The target is a four helix bundle protein from Hallella.

Target sequence: MTEYNAILEKSKRFAVRIVKLYRYLDKTKVPRALSDQILRSGTSIGANAAEAHLAPSSTDFYCKLGISLKEAKETEYWLYVLHGADFIDGRSYESINDDCVEILKILTAILKNRPNRTGKG

Starting nanobody, numbered sequentially along its chain: EVQLLESGGGLVQPGGSLRLSCAASGRTISGAVLAWFRQAPGKERELVSEIVGIGYTDYADSVKGRFTISRDNSKNTLYLQMNSLKPEDTAVYYCNADDPLEPDGNVYWGQGTLVTVSS

Modelled complex:
Amino acid sequence: MTEYNAILEKSKRFAVRIVKLYRYLDKTKVPRALSDQILRSGTSIGANAAEAHLAPSSTDFYCKLGISLKEAKETEYWLYVLHGADFIDGRSYESINDDCVEILKILTAILKNRPNRTGKG
Amino acid sequence: EVQLLESGGGLVQPGGSLRLSCAASGRTISGAVLAWFRQAPGKERELVSEIVGIGYTDYADSVKGRFTISRDNSKNTLYLQMNSLKPEDTAVYYCNADDPLEPDGNVYWGQGTLVTVSS
């Protein structure tokens, strides 16, 4: 699956960006709880996507990618909060958030292509 | 990409003041970690002060209360106001920019500006 290979590569690079963001935030007055949350959610996207490779069934594969999508949505929320509270500037926010949104779009497309059980096409 | 140019160094008597400037050219440095380092003869380069792109500052203990780091984003320029200068402040002062939030961010150094504090 070409989209799955793309998500593996993009989520690895994104996890590295999130770790760099976490280190940057350590130099600010951001509450530790906020930086810890985005670190967890942002790095979990790729971790869950990688686990899907070992899924014993199609159902488990899409379940793992569903978890990756949830973590990507959570990460998008934390990026909005960090920017809105002035912990990162608009240019940095847009650059990181664009990567997050790209991951969201790919995961959404993969999950929509799951074998159709409702008859929608 | 980014070029950093320090200015404002010179010879000053103890107790005097100097203001160092670091002009950045190329792209905007608003999201970067900006810093002043110094290196005295025969010593290792040391952090003097840093400012995180949105305005959080930190200082080496030896300069707290005497030095003030600031930035002007409209001029893409970093400053170091040095008051109550002492002979032990004599060093080459370097501007440094680290841009960890950019996908291809690098660490940049200026060429340095000499500050001599001598009676």

All structures and binding outcomes here are computed predictions, and none comes from an assay.

## Step 1

What happens when the binder changes Y to W at position 56 in CDR2 and L to F at position 101 in CDR3?

Prediction: Binding is reduced. Y56 originally lies against target T28 and K29. L101 nestles among target L21, Y24, S92 and I96, with a backbone hydrogen bond to R17. The variant has no reliable modelled pose, so crowding by either larger ring is only a possibility.

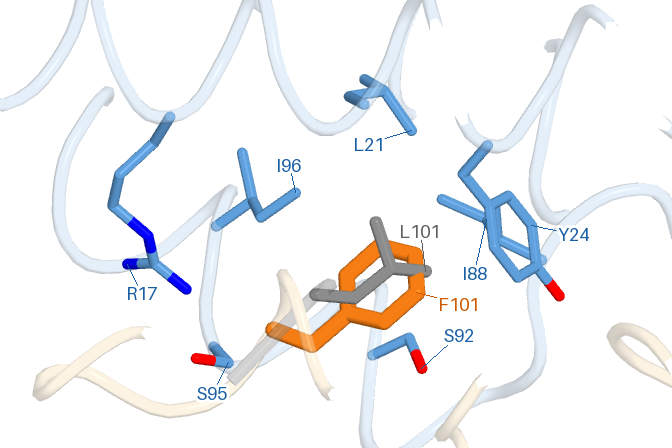
L to F at position 101, with the old side chain gray, the new one orange and target residues, including L21, Y24 and I96, blue. Here and below, any dashes link polar atoms that lie close in one sampled model; the discussion ignores those that don't recur across predictions.

## Step 2

How does CDR1 respond to T to Q at position 28, S to R at 30 and G to N at 31?

Prediction: The substitutions reduce binding. Binder position 28 only brushes target R91 before and after. N31 gains a hydrogen bond to target D89, but position 30 loses its own and brings a positive charge near target R91. Repulsion may outweigh the gain, though no substitution is isolated.

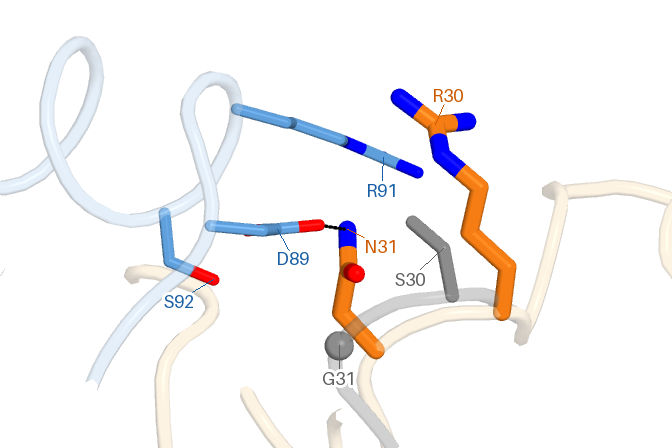
G to N at position 31 and S to R at 30, with target D89, R91 and S92.

## Step 3

What follows from V to A at position 52 in CDR2?

Prediction: Binding is reduced. V52 rests against target Y24 and K27, and with alanine the binder cannot be placed with confidence. The lost methyl groups may supply packing that the design needs at this stage.

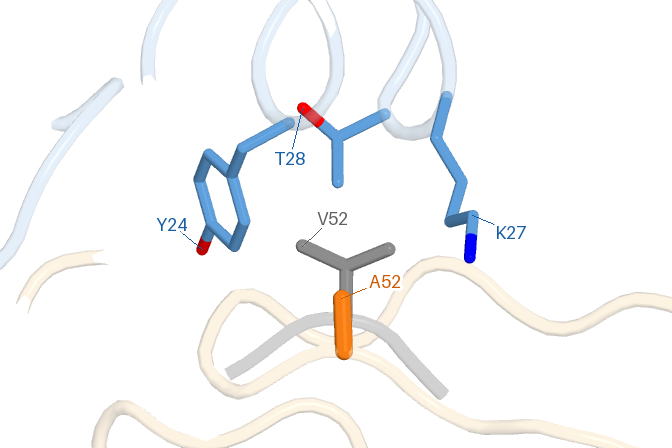
V to A at position 52, with target Y24, K27 and T28.

## Step 4

What about S to R at position 30, L to N at 101 and P to Q at 103?

Prediction: Binding is greatly reduced. The pose becomes uncertain. The substitutions alter the hydrogen bond donor to target D89, the leucine beside target L21, Y24 and I96, and the proline against target R17. Polar asparagine probably suits that greasy patch poorly, but all three may contribute.

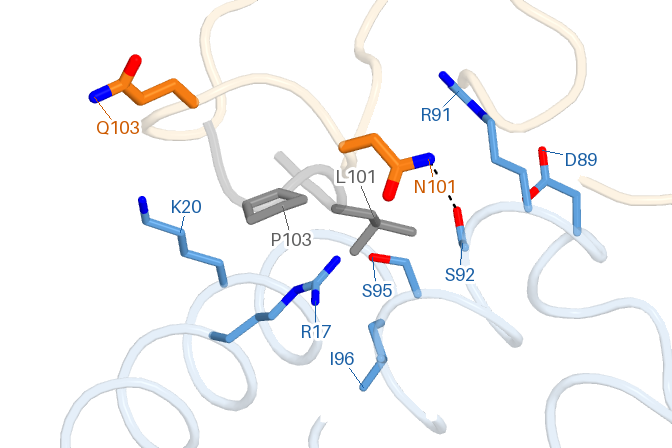
L to N at position 101 and P to Q at 103, with target residues including R17, S92 and I96.

## Step 5

What does L to F at position 101 do alone?

Prediction: It reduces binding. F101 keeps leucine's contacts, reaches target I88 and adds a backbone hydrogen bond to S95, while binder P100 meets target K20. However, binder S30 loses its bond to target D89, V33 leaves target Y24, and P103 leaves target R17. The larger ring seems to fit at the cost of shifting other residues.

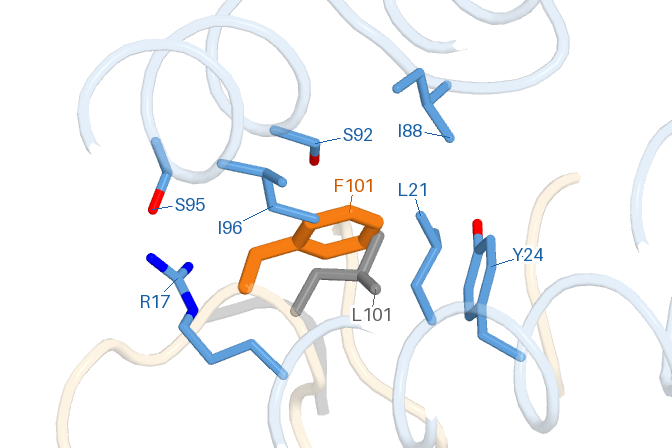
L to F at position 101, with target residues including L21, Y24, I88 and S95.

## Step 6

What comes of S to K at position 30, G to V at 31 and E to W at 50?

Prediction: Binding is essentially unchanged. K30 gives up the bond to target D89 and grazes R91, and V31 makes no lasting contact. In CDR2, W50 trades a salt bridge with target K27 for packing against it, which may offset the losses. The starting nanobody remains the best design so far.

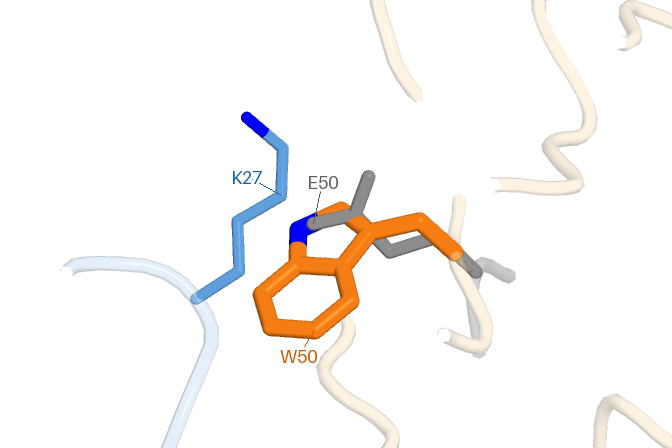
E to W at position 50, with target K27.

## Step 7

How does CDR1 fare with S to R at position 30, G to D at 31 and V to T at 33?

Prediction: The result is greatly reduced binding. No dependable pose emerges. D31 could bring negative charge near target D89, and T33 puts a hydroxyl where valine meets target Y24 and K27. Either may matter, as may R30.

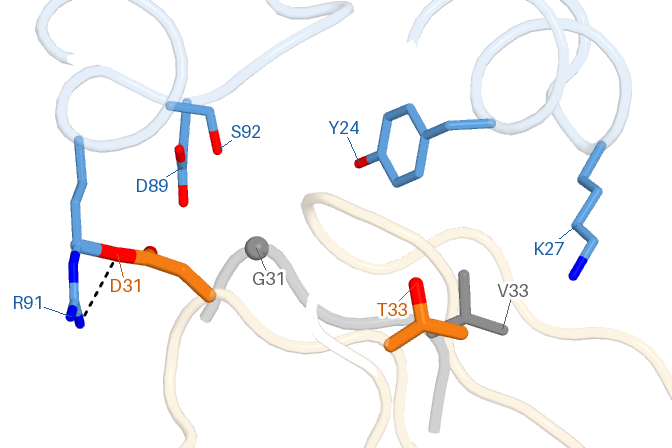
G to D at position 31 and V to T at 33, with target residues including Y24, K27 and D89.

## Step 8

What is the effect of Y to L at position 56?

Prediction: Binding is reduced. Leucine still meets target T28 but loses K29. Tyrosine's flat ring probably covers this surface better.

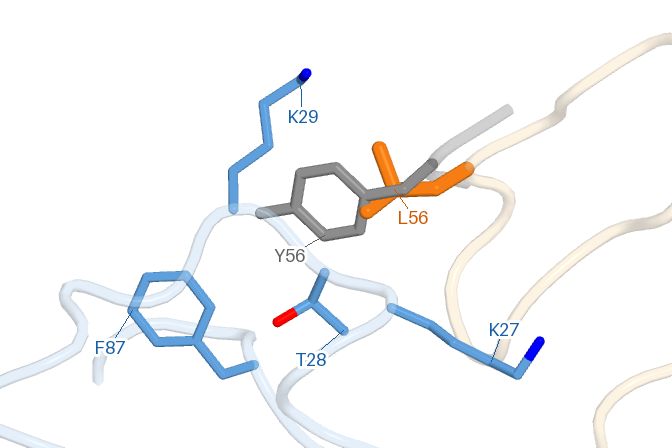
Y to L at position 56, with target K27, T28, K29 and F87.

## Step 9

What if G to Y at position 31, V to P at 52 and Y to L at 56 come together?

Prediction: Binding is greatly reduced. The binder's placement is unreliable. L56 is already unfavorable alone. In addition, Y31 adds bulk where glycine skims target Y24, D89 and S92, and proline may distort CDR2 beside target Y24 and K27.

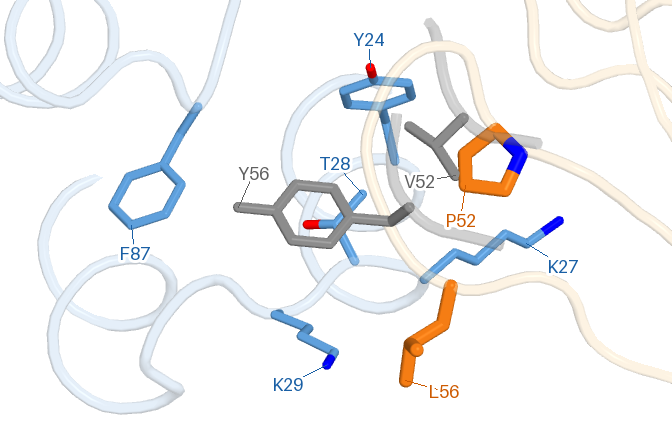
Y to L at position 56 and V to P at 52, with target residues including Y24, K27 and T28.

## Step 10

What does E to Q at position 102 in CDR3 bring?

Prediction: Binding is improved. E102 forms a salt bridge with target R91, whereas Q102 only lightly contacts target R17, R91, S92 and S95. The contacts do not explain the gain, although a neutral side chain may cost less to strip of water. Q102 is carried forward.

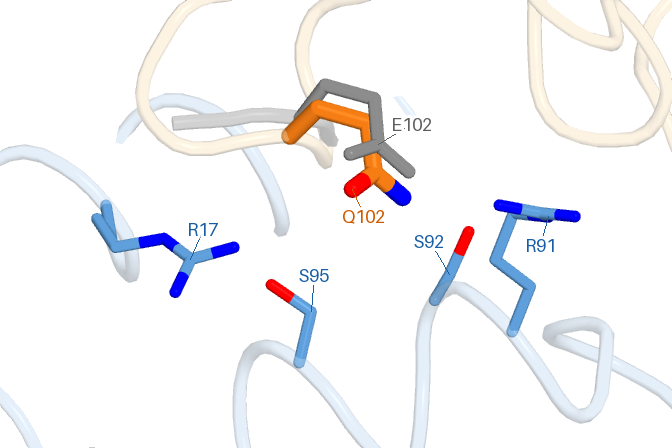
E to Q at position 102, with target R17, R91, S92 and S95.

## Step 11

How does CDR3 respond to D to E at position 99 and P to A at 103?

Prediction: The pair improves binding. D99 has no persistent contact, but the longer E99 forms a salt bridge with target R91. A103 sits more loosely by target R17 than proline does, while binder Q102 now lies against target R91 and hydrogen bonds to it and S92. Extra reach and a freer backbone may both help, and both substitutions are kept.

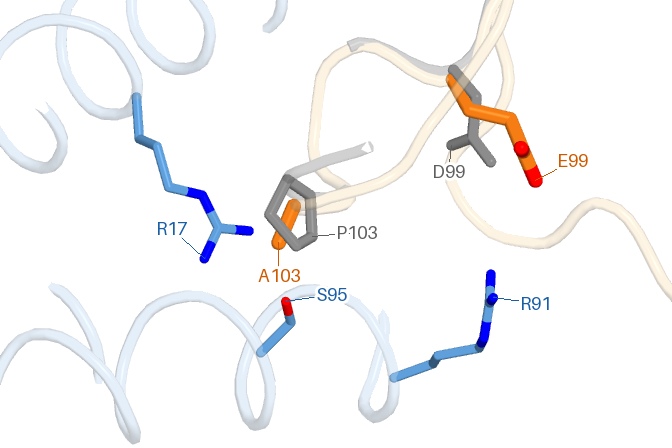
P to A at position 103 and D to E at 99, with target R17, R91 and S95.

## Step 12

What follows from R to G at binder position 27 in CDR1?

Prediction: Binding is about unchanged. Glycine removes a positive charge near target R91, but binder Q102 loses its hydrogen bond to that residue. The effects may cancel, and the binder keeps R27.

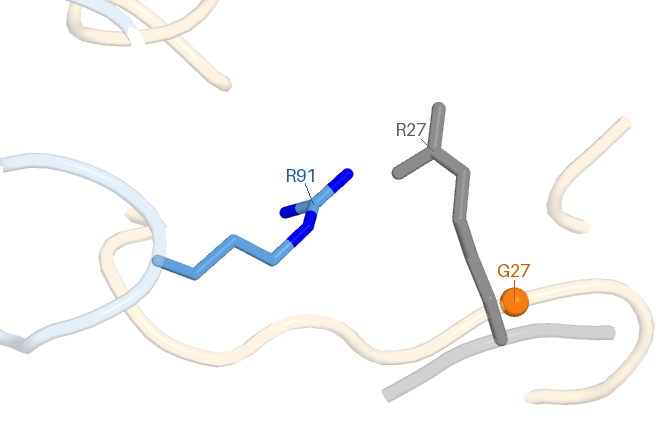
R to G at binder position 27, with target R91.

## Step 13

What happens with L to K at position 101?

Prediction: Binding is greatly reduced. In the best design so far, leucine sits among target L21, Y24, I88, S92 and I96. Lysine yields no trustworthy pose, probably because a charge is costly to bury in this largely hydrophobic patch.

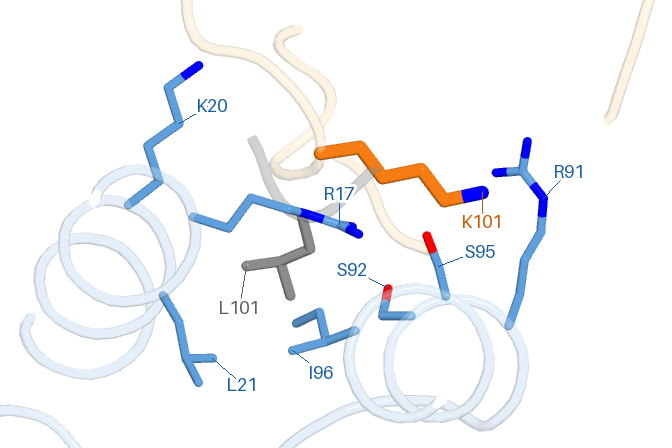
L to K at position 101, laid onto the earlier design's pose, with target residues including R17, L21 and I96.

## Step 14

What about R to W at binder position 27 and Q to W at 102?

Prediction: Together they greatly reduce binding. The modelled pose is doubtful. Both original residues sit near target R91, and Q102 hydrogen bonds to it and S92. The bulky rings may crowd this area, but neither is tested alone.

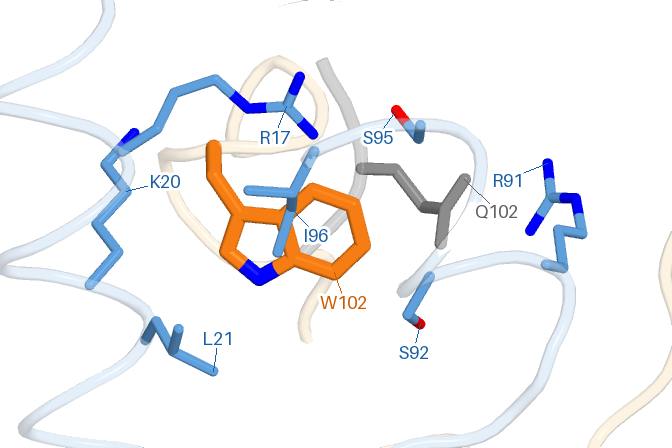
Q to W at position 102, laid onto the earlier design's pose, with target residues including R91, S92 and S95.

## Step 15

What comes of V to A at position 52, I to K at 54 and N to G at 106?

Prediction: Binding is improved. A52 only grazes target Y24 and T28, and binder Y56 moves from target K29 to K27. K54, unlike isoleucine, comes just within reach of target D86, perhaps adding weak attraction. Position 106 in CDR3 has no stable contact either way. A52 alone is unfavorable in step 3, so its effect seems to depend on context. All three are carried forward, with none individually credited.

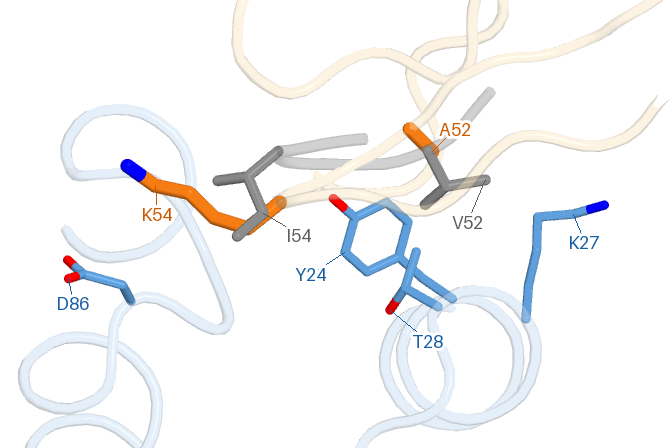
V to A at position 52 and I to K at 54, with target Y24, K27, T28 and D86.

## Step 16

What does Q to M at position 102 do?

Prediction: Binding is effectively unchanged. Methionine gives up the hydrogen bonds to target R91 and S92 but lies along R91 and S95, and binder T28 gains a backbone hydrogen bond to target R91. These gains may balance the losses. Q102 stays.

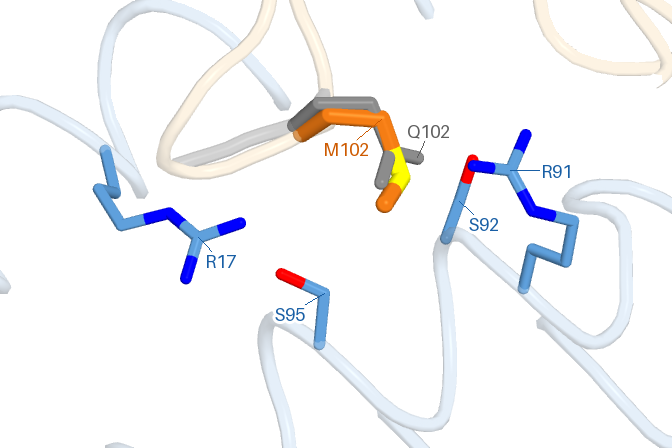
Q to M at position 102, with target R17, R91, S92 and S95.

## What this target wants

The best design overall combines steps 10, 11 and 15. Its predicted binding is greatly improved over the start, and its interface is modelled with confidence.

Final sequence: EVQLLESGGGLVQPGGSLRLSCAASGRTISGAVLAWFRQAPGKERELVSEIAGKGYTDYADSVKGRFTISRDNSKNTLYLQMNSLKPEDTAVYYCNADEPLQADGGVYWGQGTLVTVSS

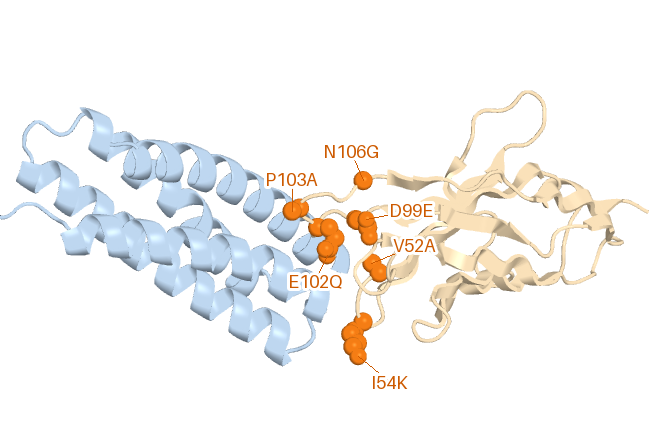
The final complex, with the target pale blue, the binder pale orange and side chains that differ from the start as orange spheres.

The predictions favor leucine at binder position 101, set among target L21, Y24, I88, S92 and I96, with its backbone bonded to R17. Around target R91, they favor a long acidic side chain at binder position 99 and a neutral, flexible one, Q or M, at 102.

Target Y24 and K27 form another contact area. Binder V33 meets both, P100 rests on Y24, and the G53 backbone hydrogen bonds to it. Binder E50 pairs with target K27, and the ring of Y56 covers target K27 and T28. Binder S30 bonds to target D89, although that bond and the E50 salt bridge appear replaceable in one combination.

The predictions disfavor a charge or a larger ring at binder position 101, leucine at 56, and tryptophans at 27 and 102 together. Every variant with arginine at position 30 also fares worse, though always alongside other substitutions.